# Editing a minibinder against a Prp3 domain protein

The target is the small nuclear ribonucleoprotein Prp3 C-terminal domain-containing protein from Protostomia.

Target sequence: MGVHVAVYRVKDLFECASAKFKVEANASQLHMTGTVALHRGCCVVVVEGGPKQHAKYKRLMLHRIKWEEDMVKDADGSDVPNSCSLVWEGTVQQRAFGDMKFKVFAIEKQARAHFQSHRVEQYWDLAYSGAVLSQAD

Starting binder sequence: SKSAKEILIEMLEDPADMFGKDYREVERLINKIKSRGGDFSEEDINDLLEAIEQTKNMTPEYKKYLRKGIELYKKEEQ

All structures and effects described here come from computation, not from experiment.

## The binder's first and fourth helices

Problem. Up, down or flat: how does F19L/Y65M affect predicted binding?

Solution. Down, by a wide margin. In the starting binder, F19 rests against target Q29 and Y65 against target F21. With both rings replaced, the variant cannot be placed reliably on the target. Lost aromatic packing is a plausible cause, though neither edit can be blamed alone. The starting sequence remains the working design.

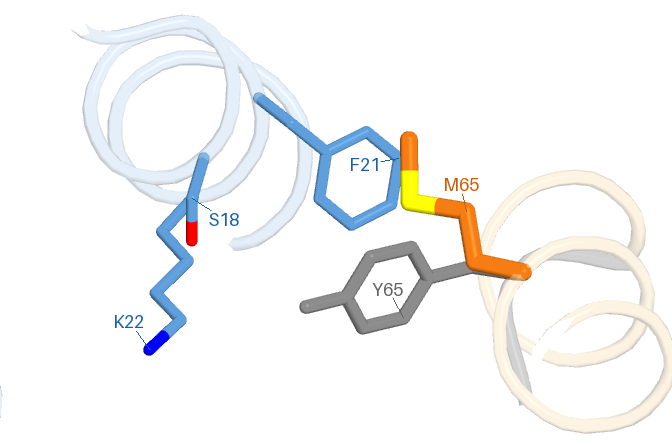
Binder edit Y65M, overlaid on the earlier pose near target S18, F21 and K22, with the old side chain gray, the new one orange and target residues blue. Dashes in these pictures mark polar contacts in a single prediction; only those that persist from model to model count as bonds in the text.

Problem. Is M18Q expected to damage the interface?

Solution. Yes, predicted binding suffers badly. Binder M18 lies against target N26, Q29 and L30 and makes a backbone hydrogen bond with target K56. Glutamine has a similar length, yet yields no dependable bound structure, suggesting that a polar amide cannot stand in for a hydrophobic side chain here.

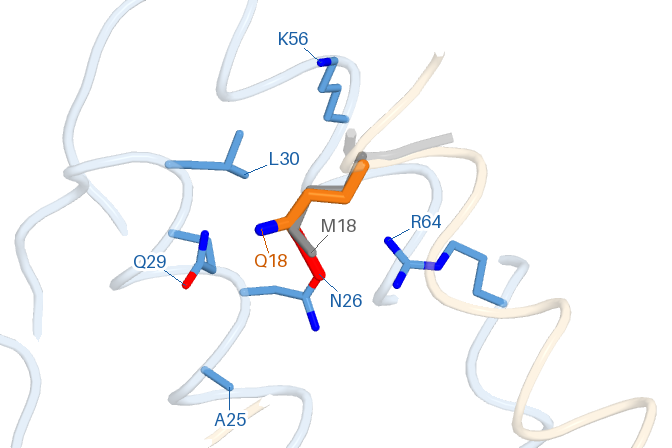
Binder edit M18Q among target A25, N26, Q29, L30, K56 and R64.

Problem. Can the E61K variant out-bind the working design in the prediction?

Solution. Yes, it can. Binder E61, on the fourth helix, only grazes target F21. Lysine packs against that ring and forms a salt bridge with target E24. Its hydrocarbon stem probably suits the ring, while its positive tip complements an acid that glutamate would repel. E61K joins the working design.

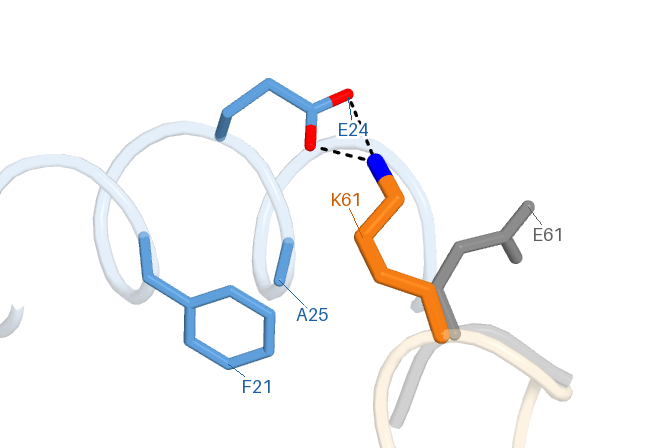
Binder edit E61K beside target F21, E24 and A25.

Problem. With M18T/F19N, would you expect a stronger or weaker binder?

Solution. Much weaker, by the prediction. Binder M18 and F19 together cover target N26, Q29 and L30. Threonine and asparagine are smaller and more polar, and no convincing complex emerges. The pair likely removes too much nonpolar surface, although each edit's share is unknown.

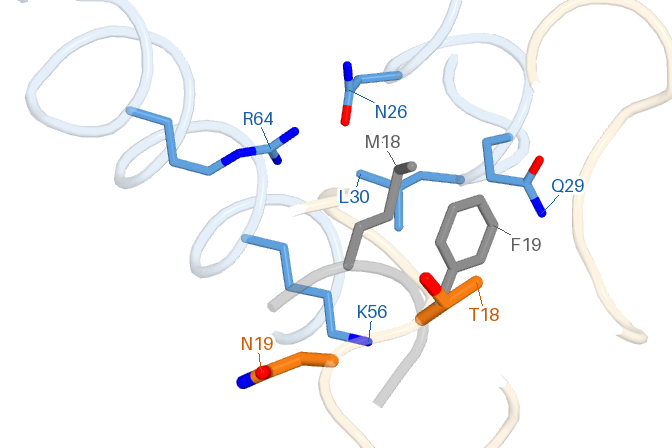
Binder edits M18T/F19N, overlaid on the earlier pose near target N26, Q29, L30, K56 and R64.

## The charged contacts and their neighbours

Problem. Is the D14L variant predicted to be a poorer binder than the working design?

Solution. Yes, far poorer. Binder D14, on the first helix, forms salt bridges with target K22 and R64, plus a backbone hydrogen bond with R64. Leucine offers these positive residues no countercharge, which may be why the variant finds no reliable position.

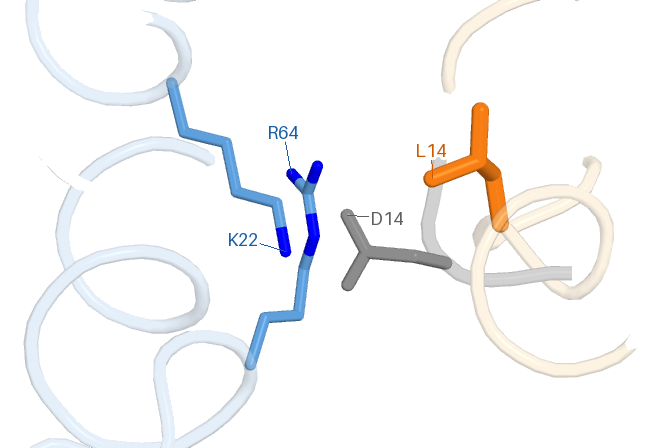
Binder edit D14L, overlaid on the earlier pose beside target K22 and R64.

Problem. Does D17E/K61M send predicted binding up or down, or leave it flat?

Solution. Down. At binder position 17, glutamate preserves the salt bridge with target R59, but packs against target R64 instead of R59. Binder M61 still touches target F21 and adds A25, while the salt bridge with target E24 disappears. Losing that charge pair plausibly outweighs the added packing, but D17E may also contribute.

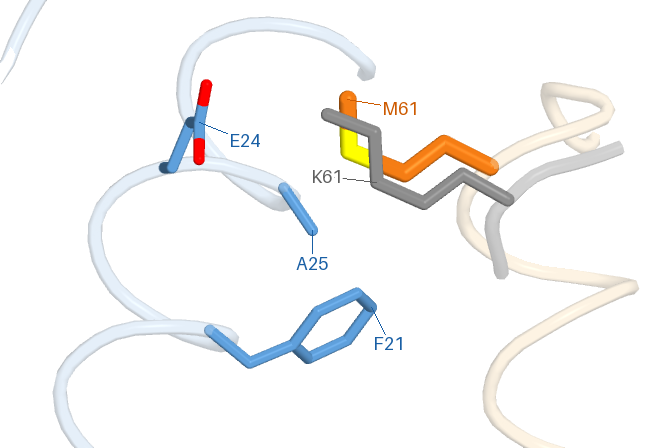
Binder edit K61M beside target F21, E24 and A25.

Problem. Would you expect D14N/Y62T to harm the interface?

Solution. Yes, modelled binding suffers severely. In the working design, D14 pairs with target K22 and R64, while Y62 packs against target F21 and A25 and hydrogen-bonds to N26. Asparagine lacks the charge, and threonine lacks the ring and its reach. Either change could explain why the variant has no trustworthy placement.

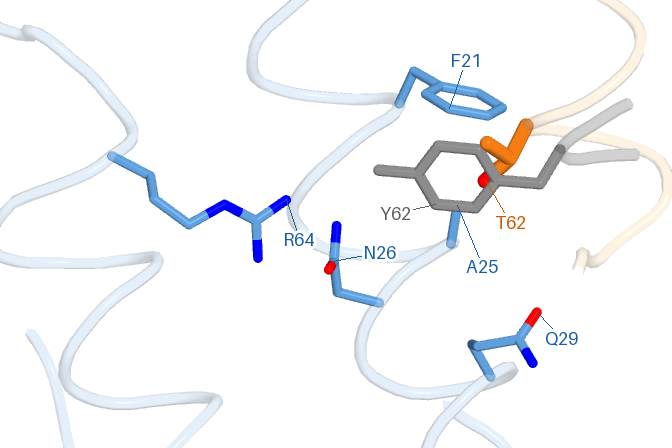
Binder edit Y62T, overlaid on the earlier pose near target F21, A25, N26, Q29 and R64.

Problem. Can N57R/K61N beat the working design's predicted binding?

Solution. No, it falls short. Binder loop position 57 keeps its backbone hydrogen bond with target Q29 after the change to arginine. Binder N61, however, loses the salt bridge with target E24 and scarcely reaches F21. The contacts point to the shorter, neutral residue at 61, though this variant does not isolate it.

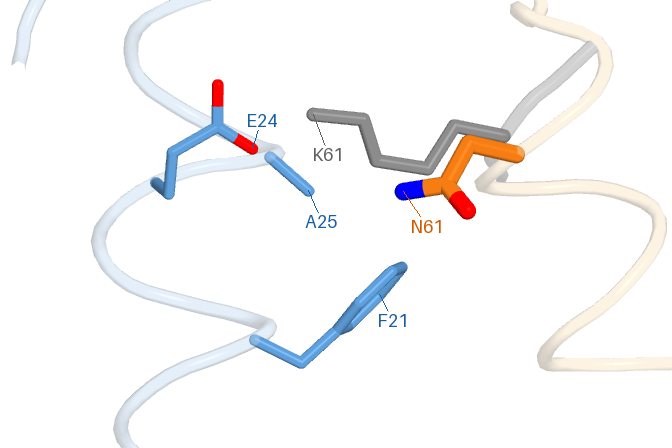
Binder edit K61N beside target F21, E24 and A25.

## Along the target helix from F21 to L30

Problem. Does Y65L make a poorer binder in the prediction?

Solution. Yes, a poorer one. In the working design, Y65 leans on target F21 and hydrogen-bonds to target S18. Leucine has no hydroxyl for that bond, and packs against target F21, E24 and A25 as the binder shifts.

Binder M11 gains contact with target F21, and binder K61 trades F21 for target S28. Meanwhile, binder D14 loses its salt bridge with target K22, binder M18 loses its backbone bond with target K56, and binder E10 approaches the like-charged target E69. The new packing apparently cannot repay these costs.

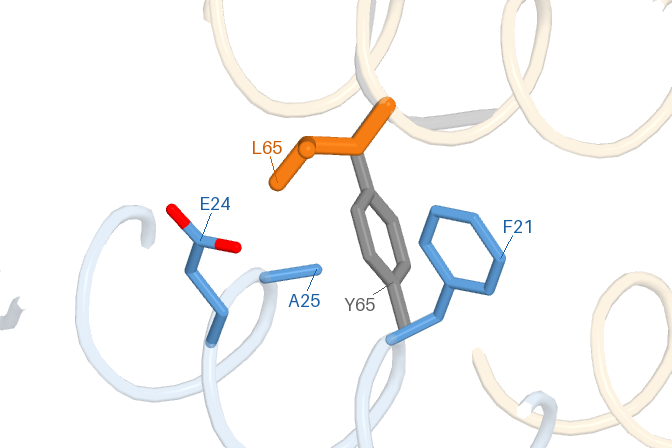
Binder edit Y65L near target F21, E24 and A25, with the old binder overlaid on the new pose.

Problem. If M18A is made, is the modelled binder stronger or weaker?

Solution. Far weaker. Binder M18 reaches target N26, Q29 and L30, whereas alanine offers only a methyl group, and the binding arrangement becomes uncertain. Read alongside M18Q, this suggests that the position needs bulk as well as nonpolar character.

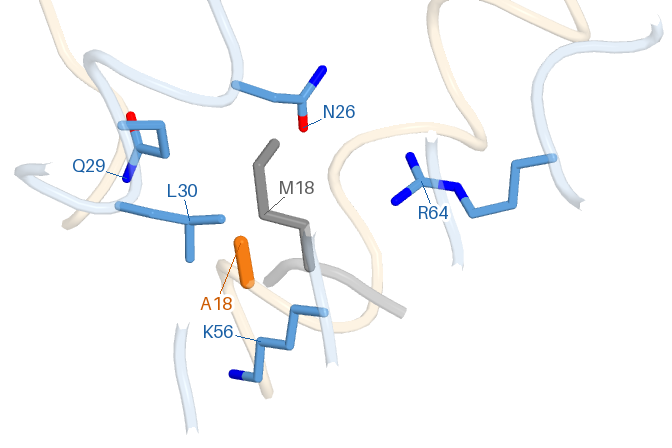
Binder edit M18A among target N26, Q29, L30, K56 and R64.

Problem. Up, down or flat: where does D14I take computed binding?

Solution. Sharply down. Isoleucine cannot reproduce binder D14's salt bridges with target K22 and R64, and no credible complex results. Its branching near the backbone may also suit a helix poorly, but leucine fails too, so the missing charge is the simpler explanation.

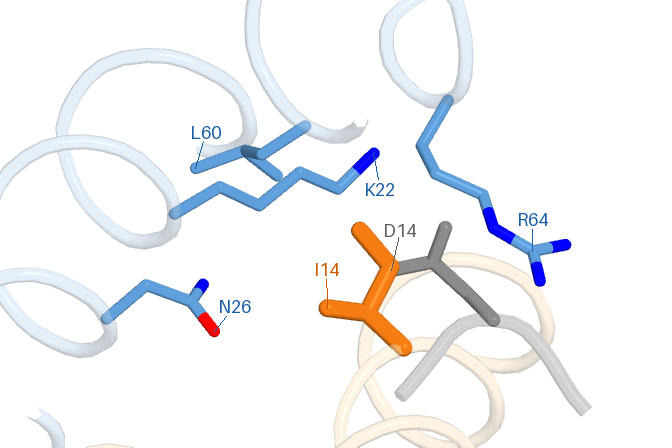
Binder edit D14I near target K22, N26, L60 and R64.

Problem. Do the binder edits M18L/K56P damage the predicted interface?

Solution. No, binding is expected to benefit. Like methionine, binder L18 packs against target N26, Q29 and L30 and keeps the backbone hydrogen bond with target K56. The binder's own position 56 lies in a loop and makes no lasting target contact as either lysine or proline.

These unchanged contacts do not explain the gain. Leucine may fill the site with less flexibility, or proline may stiffen the loop, but neither earns the credit alone. Both edits join E61K in the working design.

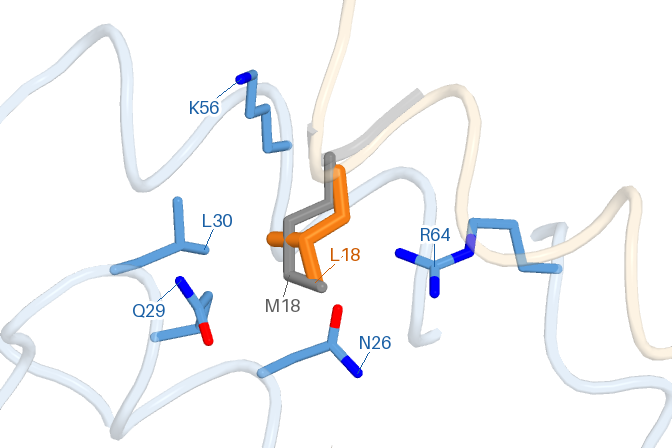
Binder edit M18L among target N26, Q29, L30, K56 and R64.

## The tyrosines of the fourth helix

Problem. Is the Y62K/Y65N variant predicted to out-bind the working design?

Solution. No, it falls far short. Binder Y62 and Y65 both contact target F21 and hydrogen-bond to target N26 and S18, respectively; Y62 also meets target A25. The variant has no well-defined place on the target. Lysine and asparagine can form hydrogen bonds, but presumably cannot replace the rings' broad surfaces.

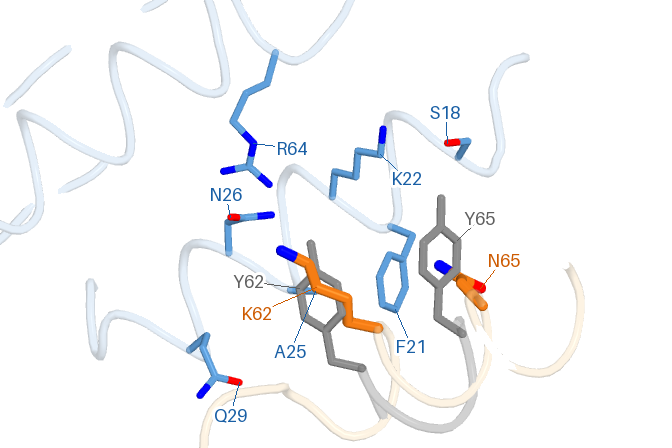
Binder edits Y62K/Y65N, overlaid on the earlier pose near target S18, F21, K22, A25, N26, Q29 and R64.

Problem. With L18 and P56 now in the working design, is Y65L predicted to give a poorer binder?

Solution. Yes, a much poorer one. Leucine again touches target F21, E24 and A25 and gives up the bond to S18. Binder E10 and D14 gain hydrogen bonds with target S18 and N26, respectively, and binder M11 meets target F21.

Against that, binder D14 loses its salt bridge with target K22, binder D17 its packing against target R59, and binder L18 its backbone bond with target K56. Both Y65L variants thus suggest that this tyrosine helps keep the first helix's contacts aligned.

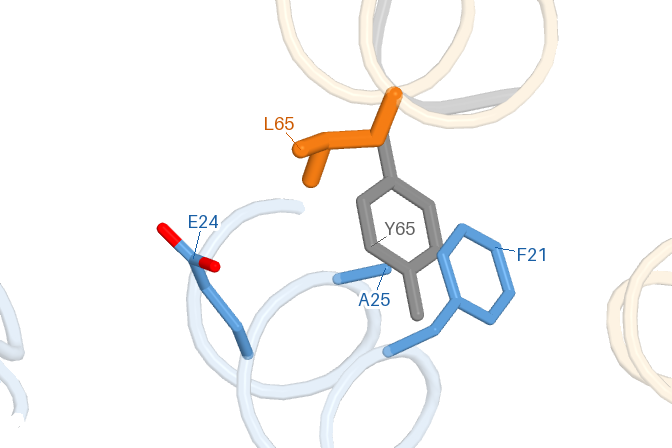
Binder edit Y65L beside target F21, E24 and A25, with the old binder superimposed on the new pose.

## Around target R59 and Q29

Problem. Would you predict a stronger or weaker binder from D17Y/N57Y?

Solution. Far weaker, as modelled. Binder D17 packs against target R59 and forms a salt bridge with it, while binder N57 makes a backbone hydrogen bond with target Q29. With tyrosines at both positions, no reliable complex appears. Lost charge, crowding by the rings, or both could be responsible.

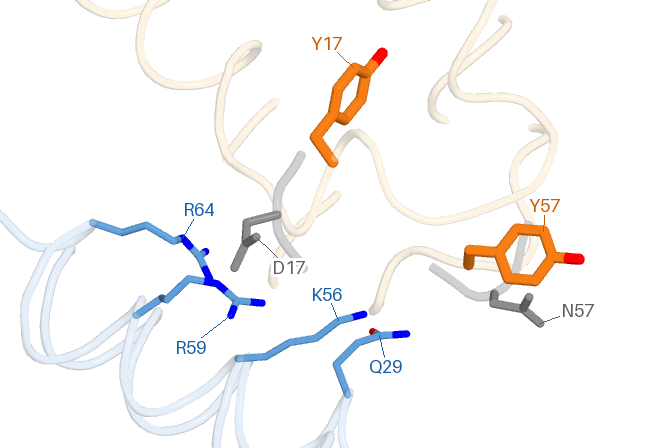
Binder edits D17Y/N57Y, overlaid on the earlier pose near target Q29, K56, R59 and R64.

Problem. Is predicted binding up, down or flat with F19P/Y62M?

Solution. Steeply down. Binder F19 normally meets target Q29, and binder Y62 meets target F21, A25 and N26. The variant's placement is unresolved. Proline may distort the first helix, and methionine lacks tyrosine's ring and hydroxyl, but these effects cannot be separated.

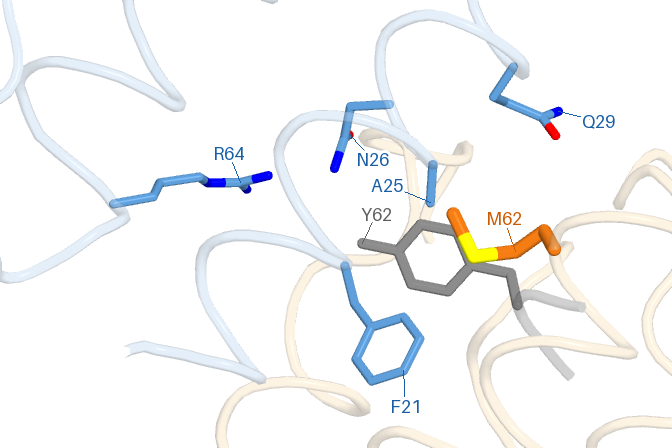
Binder edit Y62M near target F21, A25, N26, Q29 and R64.

## The whole interface

The best design carries M18L/K56P/E61K. Its predicted binding is far better than that of the starting binder, and its interface is modelled with confidence.

Final binder sequence: SKSAKEILIEMLEDPADLFGKDYREVERLINKIKSRGGDFSEEDINDLLEAIEQTPNMTPKYKKYLRKGIELYKKEEQ

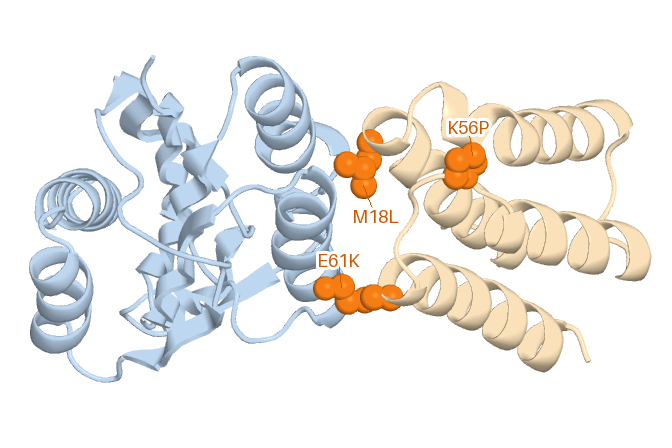
The final complex, with the target pale blue, the binder pale orange and the side chains changed by M18L/K56P/E61K as orange spheres.

The predictions favor a binder that combines close packing with complementary charges. On the first helix, they favor a sizeable hydrophobic residue at 18, leucine or methionine, against target N26, Q29 and L30, and aspartate at 14 facing target K22 and R64. Binder D17 pairs with target R59 and binder F19 covers target Q29, although the evidence for keeping them comes only from combined edits.

On the fourth helix, the predictions favor lysine at 61, reaching target F21 and E24, and tyrosines at 62 and 65, packing against target F21 while bonding to N26 and S18. Of these tyrosines, only Y65 is tested alone. Binder N57 and T59 add hydrogen bonds with target Q29, and binder K2 pairs with target E69. Proline is accommodated at binder loop position 56.

The changes to avoid, by these predictions, are removing the charge at binder positions 14 or 61, making 18 small or polar, and giving up the interface's aromatic rings, even where a replacement touches more of the target.